A lone glycine, flanked by two methionines in a helix, leaves a gap among the side chains of our target, a DUF721 domain-containing protein. The binder is a nanobody with three variable loops, CDR1 to CDR3, numbered sequentially along its chain. All structures and binding effects here come from computer prediction rather than experiment.

Target: MGRFRSNSPKPLKDALKEFLDNYPHRKRMKRGMILSLWNETVGKRIAEQTENVHFEHGNLVVHVKNPAWRQEIHMKRFSIAKRLNEKVEEKIIKEIVVRS

Starting nanobody: EVQLVESGGGLVQPGGSLTLSCAASGFTFSSSIMAWYRQAPGKKRELVAGIVGNGLAFYMDSVKGRFTISRDNAKNSVYLQMNSLRAEDTAVYYCAALDITGGGSYDYWGQGTLVTVSS

This is the structural model for those sequences.
């Protein structure tokens, strides 16, 4: 904190924010951030069951072969979306959709 | 304990190439935003390039097309390939990380590696 104003570097969070304010694809960047946060946000057990995660029309689509784990993720979908959106400080995920 | 250790700096002629490496430990690397900054004598430290956990990269205009940032999540490492180096690229280069996996966001910094571009 102490040296930011003069010869100190900006925190990376502030530098990223400043860059994104002028970046025409801000939401695309934040979608990429969300994809990278999936494993840590959902925990090891869910992460190991996740085959693929990608965006379609604002929805985070999660592919899971195991039916029991699909139901588990579905039951938690709103809390997971809220946590991911909070980490990027913008509502990027409309809904989480779980598919086989 | 968080550590970011840069290596690969040195003396290089204009038009040359150099690869910087940064080995990371002590935090969740795969979901962190990694970046390279540089500081030339008498100037502010400035962002050079950044890369999000899934490999999507962004660059400042002055290095776009000449520098490539990449990451290897298995090795907890980030790299900066610098091509077509110019005298104005002379600086101390710093590895930086933004960790947002915990209950807040945290910036971490390495100690830097010197790159000198001189004939």
């Amino acid at each position: 904190m102490g040296r930011f104003r003069s010869n100190s570097p900006k925190p990376l969070k502030d530098a990223l924010k400043e860059f994104l304010d002028n970046y025409p694809h801000r939401k695309r960047m934040k979608r990429g951030m969300i994809l990278s946060l999936w494993n840590e946000t959902v925990g090891k057990r869910i992460a190991e069951q996740t085959e693929n995660v990608h965006f379609e029309h604002g929805n985070l689509v999660v592919h899971v072969k195991n039916p029991a784990w699909r139901q588990e993720i579905h039951m938690k979908r709103f809390s997971i979306a809220k946590r991911l959106n909070e980490k990027v400080e913008e509502k990027i995920i409309k809904e989480i959709v779980v598919r086989s | 304990e968080v550590q970011l250790v840069e290596s690969g700096g040195g003396l290089v002629q204009p038009g040359g190439s150099l690869t910087l490496s940064c080995a990371a430990s002590g935090f969740t690397f795969s979901s962190s935003i990694m970046a390279w900054y540089r500081q030339a004598p008498g100037k502010k430290r400035e962002l050079v390039a950044g890369i999000v956990g899934n490999g999507l990269a962004f660059y400042m205009d002055s290095v776009k097309g000449r520098f490539t940032i990449s990451r290897d999540n298995a090795k907890n490492s980030v790299y900066l390939q610098m091509n077509s180096l110019r005298a104005e690229d002379t600086a101390v280069y710093y590895c930086a990380a933004l960790d947002i996996t915990g209950g807040g966001s945290y910036d971490y910094w390495g100690q830097g590696t010197l790159v000198t571009v001189s004939s």

Each variant changes binder residues and is compared with the parent sequence, the best design so far.

## Variant 1: T28Y, D107Y

Tyrosines replace Thr28 in CDR1 and Asp107 in CDR3. Neither has assignable contacts, because the starting nanobody cannot be placed reliably on the target. With these changes, the binder may well bind less avidly, the prediction suggests. Its placement remains uncertain, so contacts offer no explanation.

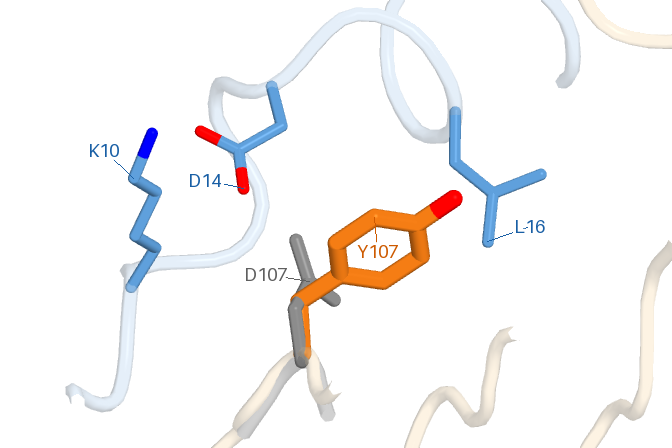
D107Y near target Lys10, Asp14 and Leu16, with the old binder overlaid on the new pose (old side chain gray, new orange, target residues blue). Throughout, dashed lines are the polar contacts of just the one model drawn; the discussion ignores those that don't recur across predictions.

## Variant 2: S31K, Y59F

S31K adds positive charge to CDR1 and Y59F removes a hydroxyl from CDR2, again with no known contacts. As a result, predicted affinity decreases. No dependable complex emerges, and the starting sequence stays.

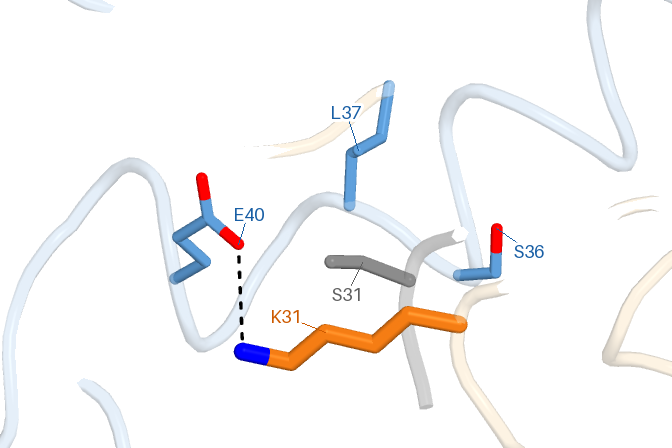
S31K beside target Ser36, Leu37 and Glu40.

## Variant 3: T28H, V52I, I100L

Each loop of the still unplaced binder receives one change. With all three applied, modelled binding is enhanced, and this becomes the parent sequence.

A defined interface appears. Binder His28 rests against target Glu40, while Ile52 covers target Met29, Gly32 and Met33. Binder Leu100 meets target Leu37, and its backbone hydrogen-bonds to Lys87. Isoleucine's extra carbon may help fill the gap over the glycine, though the three contributions cannot be separated.

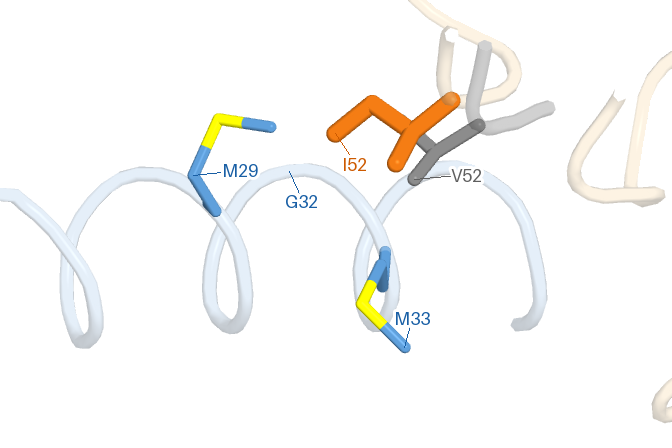
V52I with target Met29, Gly32 and Met33.

## Variant 4: I52S, G102Y

The binder is altered at Ile52, on the methionine patch, and at CDR3's Gly102, whose backbone hydrogen-bonds to target Lys87. Its predicted grip is thereby loosened, and its position becomes uncertain. Small, polar serine probably covers the methionines poorly, although tyrosine could also disturb CDR3.

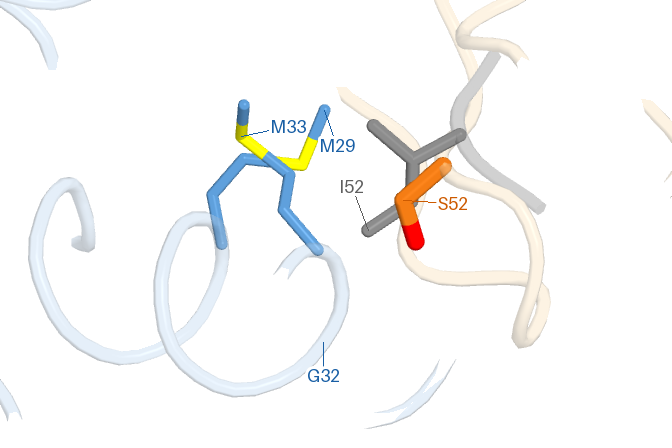
I52S with target Met29, Gly32 and Met33.

## Variant 5: H28D, G53V

Aspartate replaces His28, which touches target Glu40, and valine replaces CDR2's Gly53, which grazes target Ser36. What this does to computed binding is reduce it sharply. No reliable complex remains, but repulsion from Glu40 and crowding against the helix are both plausible.

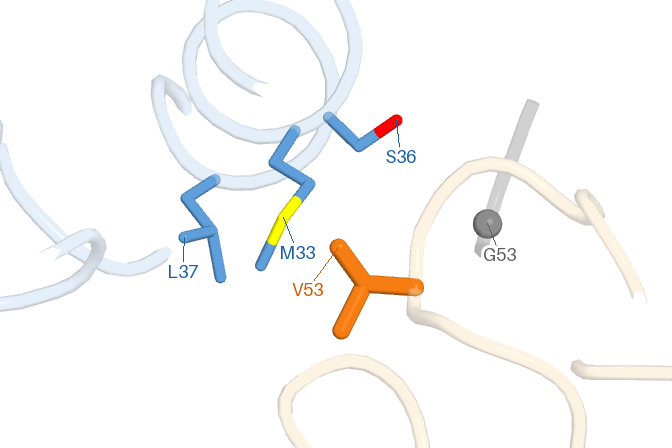
G53V near target Met33, Ser36 and Leu37.

## Variant 6: I33Y, D107V

CDR1's Ile33 lies against target Leu16 and Met33. Binder Asp107 contacts target Pro11 and Leu12, hydrogen-bonding to the latter's backbone. Following I33Y and D107V, the binder is expected to bind far less tightly, with no settled orientation. Valine cannot make that hydrogen bond, and tyrosine may be too bulky.

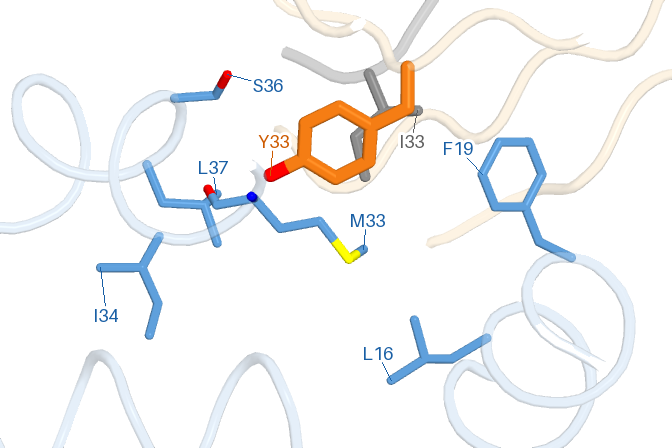
I33Y among target Leu16, Phe19, Met33 and Leu37.

## Variant 7: H28T, L56D

His28, beside target Glu40, reverts to threonine, and CDR2's Leu56, lying on target Arg28 and Met29, becomes aspartate. With this pair, the binder is predicted to bind much as before, so the parent sequence stays.

Thr28 still touches Glu40, Asp56 forms a salt bridge with Arg28 while retaining Met29, and binder Ser31 gains contact with target Leu37. The bridge may merely repay the cost of drawing charges out of water.

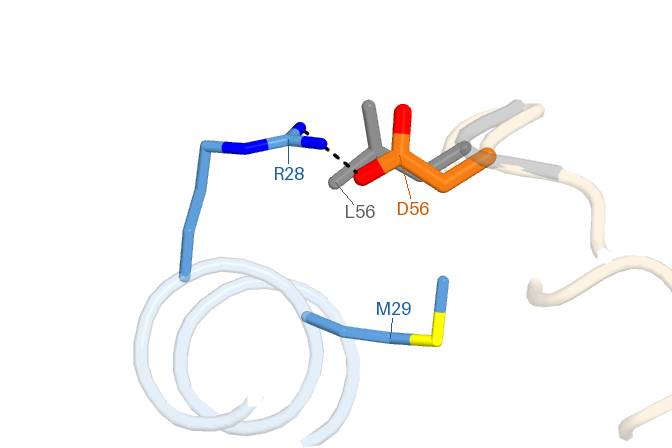
L56D with target Arg28 and Met29.

## Variant 8: S31N, L56D

L56D returns beside target Arg28 and Met29, now with a change at Ser31, which brushes target Ser36, Leu37 and Glu40. As a result, computed affinity decreases and the placement becomes doubtful. Since Asp56 is tolerated alongside Thr28, suspicion falls on the larger Asn31, without proof.

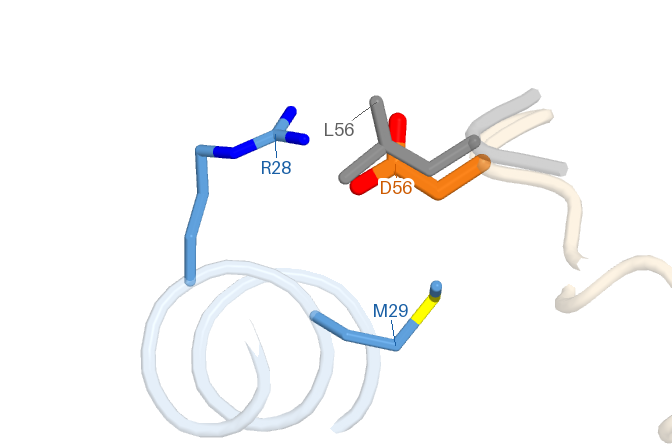
L56D in this variant, beside target Arg28 and Met29.

## Variant 9: H28T, S31T, L100I

These changes affect His28 on target Glu40, the lightly engaged Ser31, and Leu100 on target Leu37 and Lys87. With them applied, predicted binding is reduced. New contacts are uncertain, but all three replacements branch close to the backbone, which may fit poorly in combination.

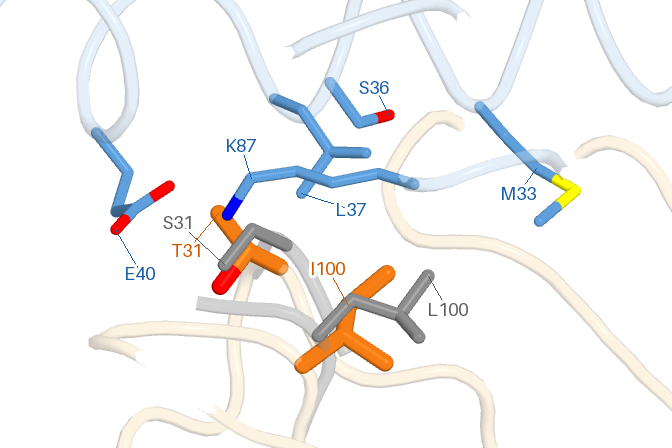
L100I and S31T near target Leu37, Glu40 and Lys87.

## Variant 10: G53N, F58Q

CDR2 is altered at Gly53, near target Ser36, and Phe58, nestled against target Leu16, Phe19, Tyr23 and Met29. The modelled grip is greatly loosened, leaving no trustworthy arrangement. Polar glutamine is probably a poor substitute in this hydrophobic cluster, and asparagine may crowd position 53.

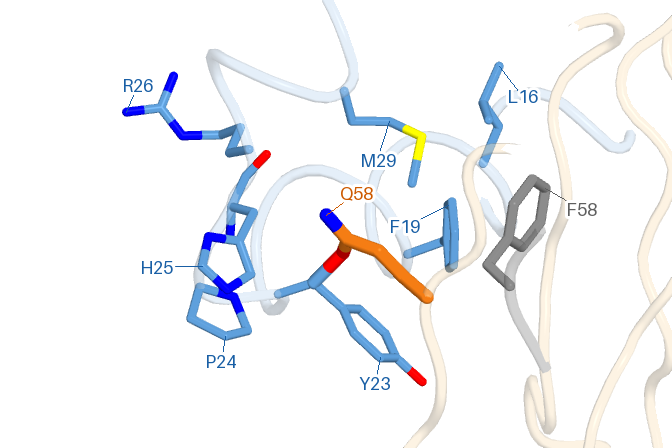
F58Q among target Leu16, Phe19, Tyr23 and Met29.

## Variant 11: L56Y, S105D

Tyrosine replaces Leu56, on target Arg28 and Met29, and aspartate replaces CDR3's Ser105, on target Lys13. The predicted effect is to reduce binding. Aspartate near lysine looks attractive on paper, but the complex is too uncertain to explain the loss.

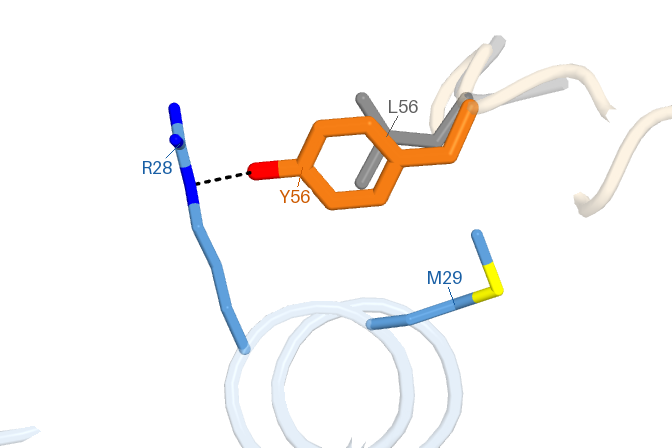
L56Y with target Arg28 and Met29.

## Variant 12: S30T, N54T

CDR1's Ser30 has no consistent partner, while the backbone of CDR2's Asn54 hydrogen-bonds to target Ser36. Following both changes to threonine, the binder is expected to bind more tightly, and it becomes the parent sequence.

Thr54 keeps the backbone bond, and Thr30 just reaches Ser36. Such similar contacts explain little; perhaps the threonines steady their loops.

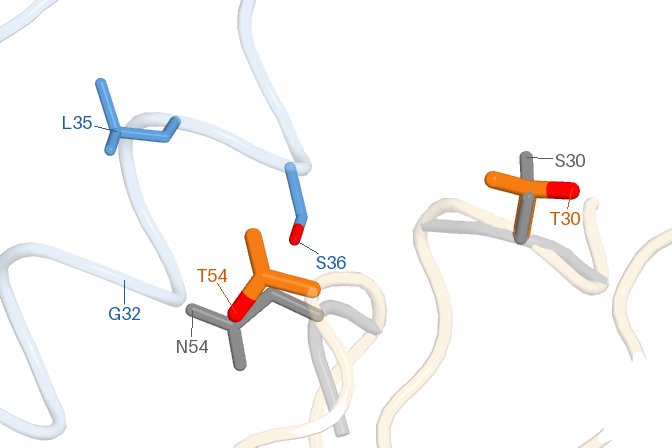
N54T and S30T near target Gly32, Leu35 and Ser36.

## Variant 13: F58Y, D107S

Phe58, in the hydrophobic cluster, gains a hydroxyl, and Asp107, bonded to the backbone of target Leu12, shortens to serine. With these changes, the binder is predicted to bind far less avidly and loses its defined placement. The hydroxyl may be costly to bury, and serine may not reach the backbone.

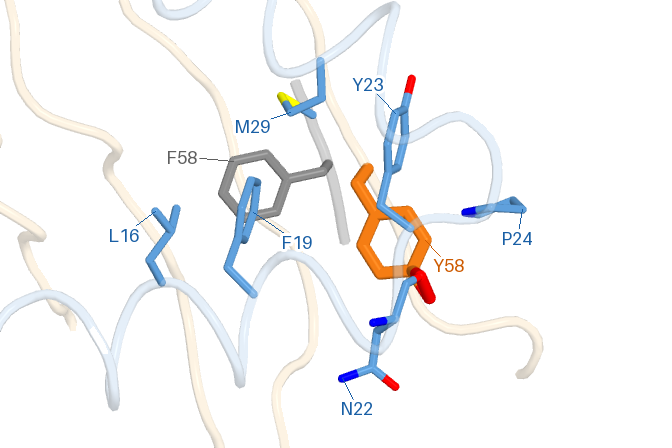
F58Y among target Leu16, Phe19, Tyr23 and Met29.

## Variant 14: T54S, A57V, F58Y

F58Y recurs in the same cluster, with changes at Thr54, bonded to target Ser36, and Ala57, which skims target Tyr23 and Met29. As a result, computed affinity falls steeply, and no contacts can be trusted. Two large losses now share Tyr58, implicating it without isolating it.

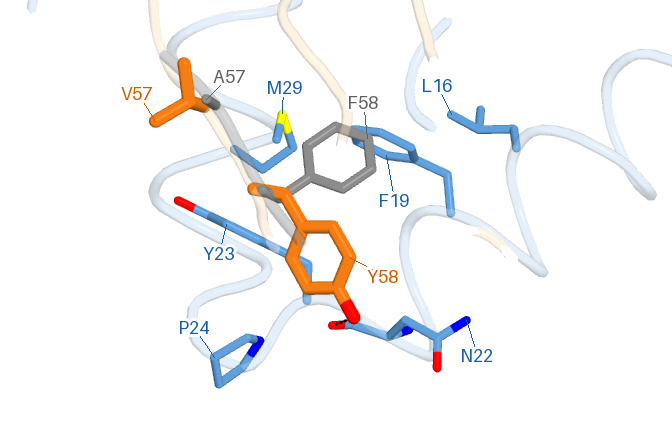
F58Y and A57V near target Leu16, Phe19, Tyr23 and Met29.

## Variant 15: D99E, G102D

In CDR3, Asp99 has no lasting target contact, and Gly102 holds target Lys87 through its backbone. With D99E and G102D applied, predicted binding is enhanced, and both are carried forward.

Asp102 forms salt bridges with target Arg83 and Lys87, the likeliest source of the gain, since Glu99 remains unengaged. Binder Ser31 also gains a hydrogen bond to target Glu40. Meanwhile, binder Leu100 loses its backbone bond to Lys87, and binder Arg45 and Thr101 release target Pro9 and Glu40, respectively.

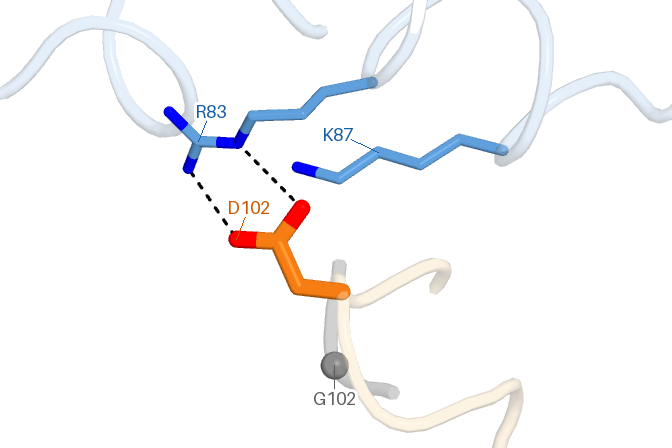
G102D with target Arg83 and Lys87, the old binder overlaid on the new pose.

## Variant 16: S31Y, D107I

The binder is altered at Ser31, which engages target Leu37 and Glu40, and Asp107, now only lightly touching target Pro9 through Lys13. Its predicted grip is thereby much loosened, and its orientation is unresolved. Tyrosine may overfill serine's space, while isoleucine's side chain offers the target backbone no polar partner.

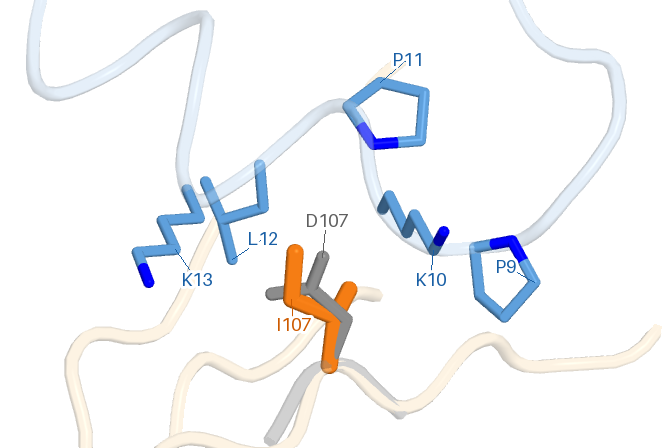
D107I near target Pro9 through Lys13, the variant overlaid on the earlier design's pose.

## Variant 17: A97S, G103T

Both changes add hydroxyls to CDR3, where Ala97 grazes target Leu12 and Gly103 has no regular partner. What they do to modelled binding is improve it, and both are kept.

Ser97 still grazes Leu12 and Thr103 stays free. Elsewhere, binder Arg45 regains target Pro9, while Ile33 loses target Leu16. The contacts give no clear reason, though a shift in loop shape is possible.

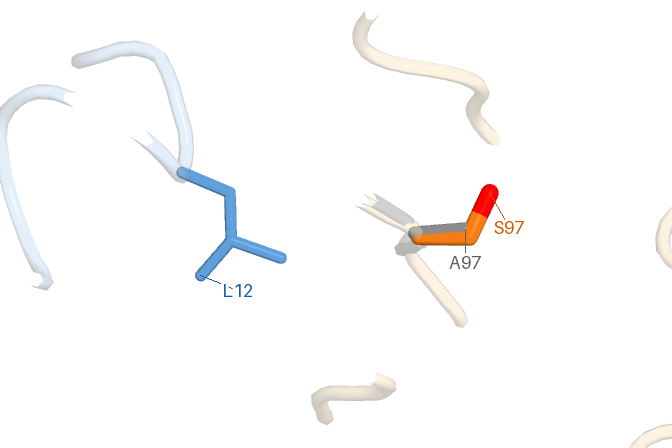
A97S beside target Leu12.

## What the target wants

Variant 17 is the best design overall, with far better predicted binding than the start and a confidently modelled interface. It carries T28H, S30T, V52I, N54T, A97S, D99E, I100L, G102D and G103T.

Final nanobody: EVQLVESGGGLVQPGGSLTLSCAASGFHFTSSIMAWYRQAPGKKRELVAGIIGTGLAFYMDSVKGRFTISRDNAKNSVYLQMNSLRAEDTAVYYCASLELTDTGSYDYWGQGTLVTVSS

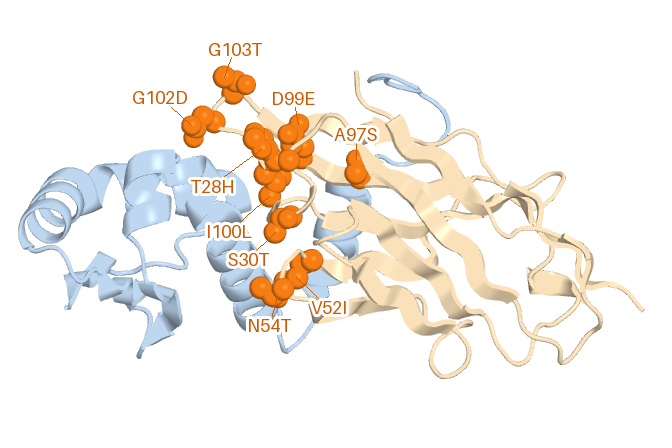
The final complex, with the target pale blue, the binder pale orange and side chains differing from the start as orange spheres.

The predictions favor a hydrophobic center: binder Ile52 over target Gly32 and its methionines, Phe58 against target Leu16, Phe19 and Met29, and Leu100 on target Leu37. Around it, they favor matched polar groups: acidic Asp102 facing target Arg83 and Lys87, small Ser31 bonding to target Glu40, and Thr54 offering its backbone to target Ser36.

Near the target's amino terminus, binder Asp107 and framework Tyr37 hydrogen-bond to the backbone. Binder Ala35 and Leu98 cover target Leu12, and framework Arg45 and Trp109 meet target Pro9.

The predictions disfavor designs that enlarge binder Ser31 or Gly53, put polar groups at 52 or 58, or replace Asp107. Those changes always come with others, so the recurring patterns deserve more trust than any single variant.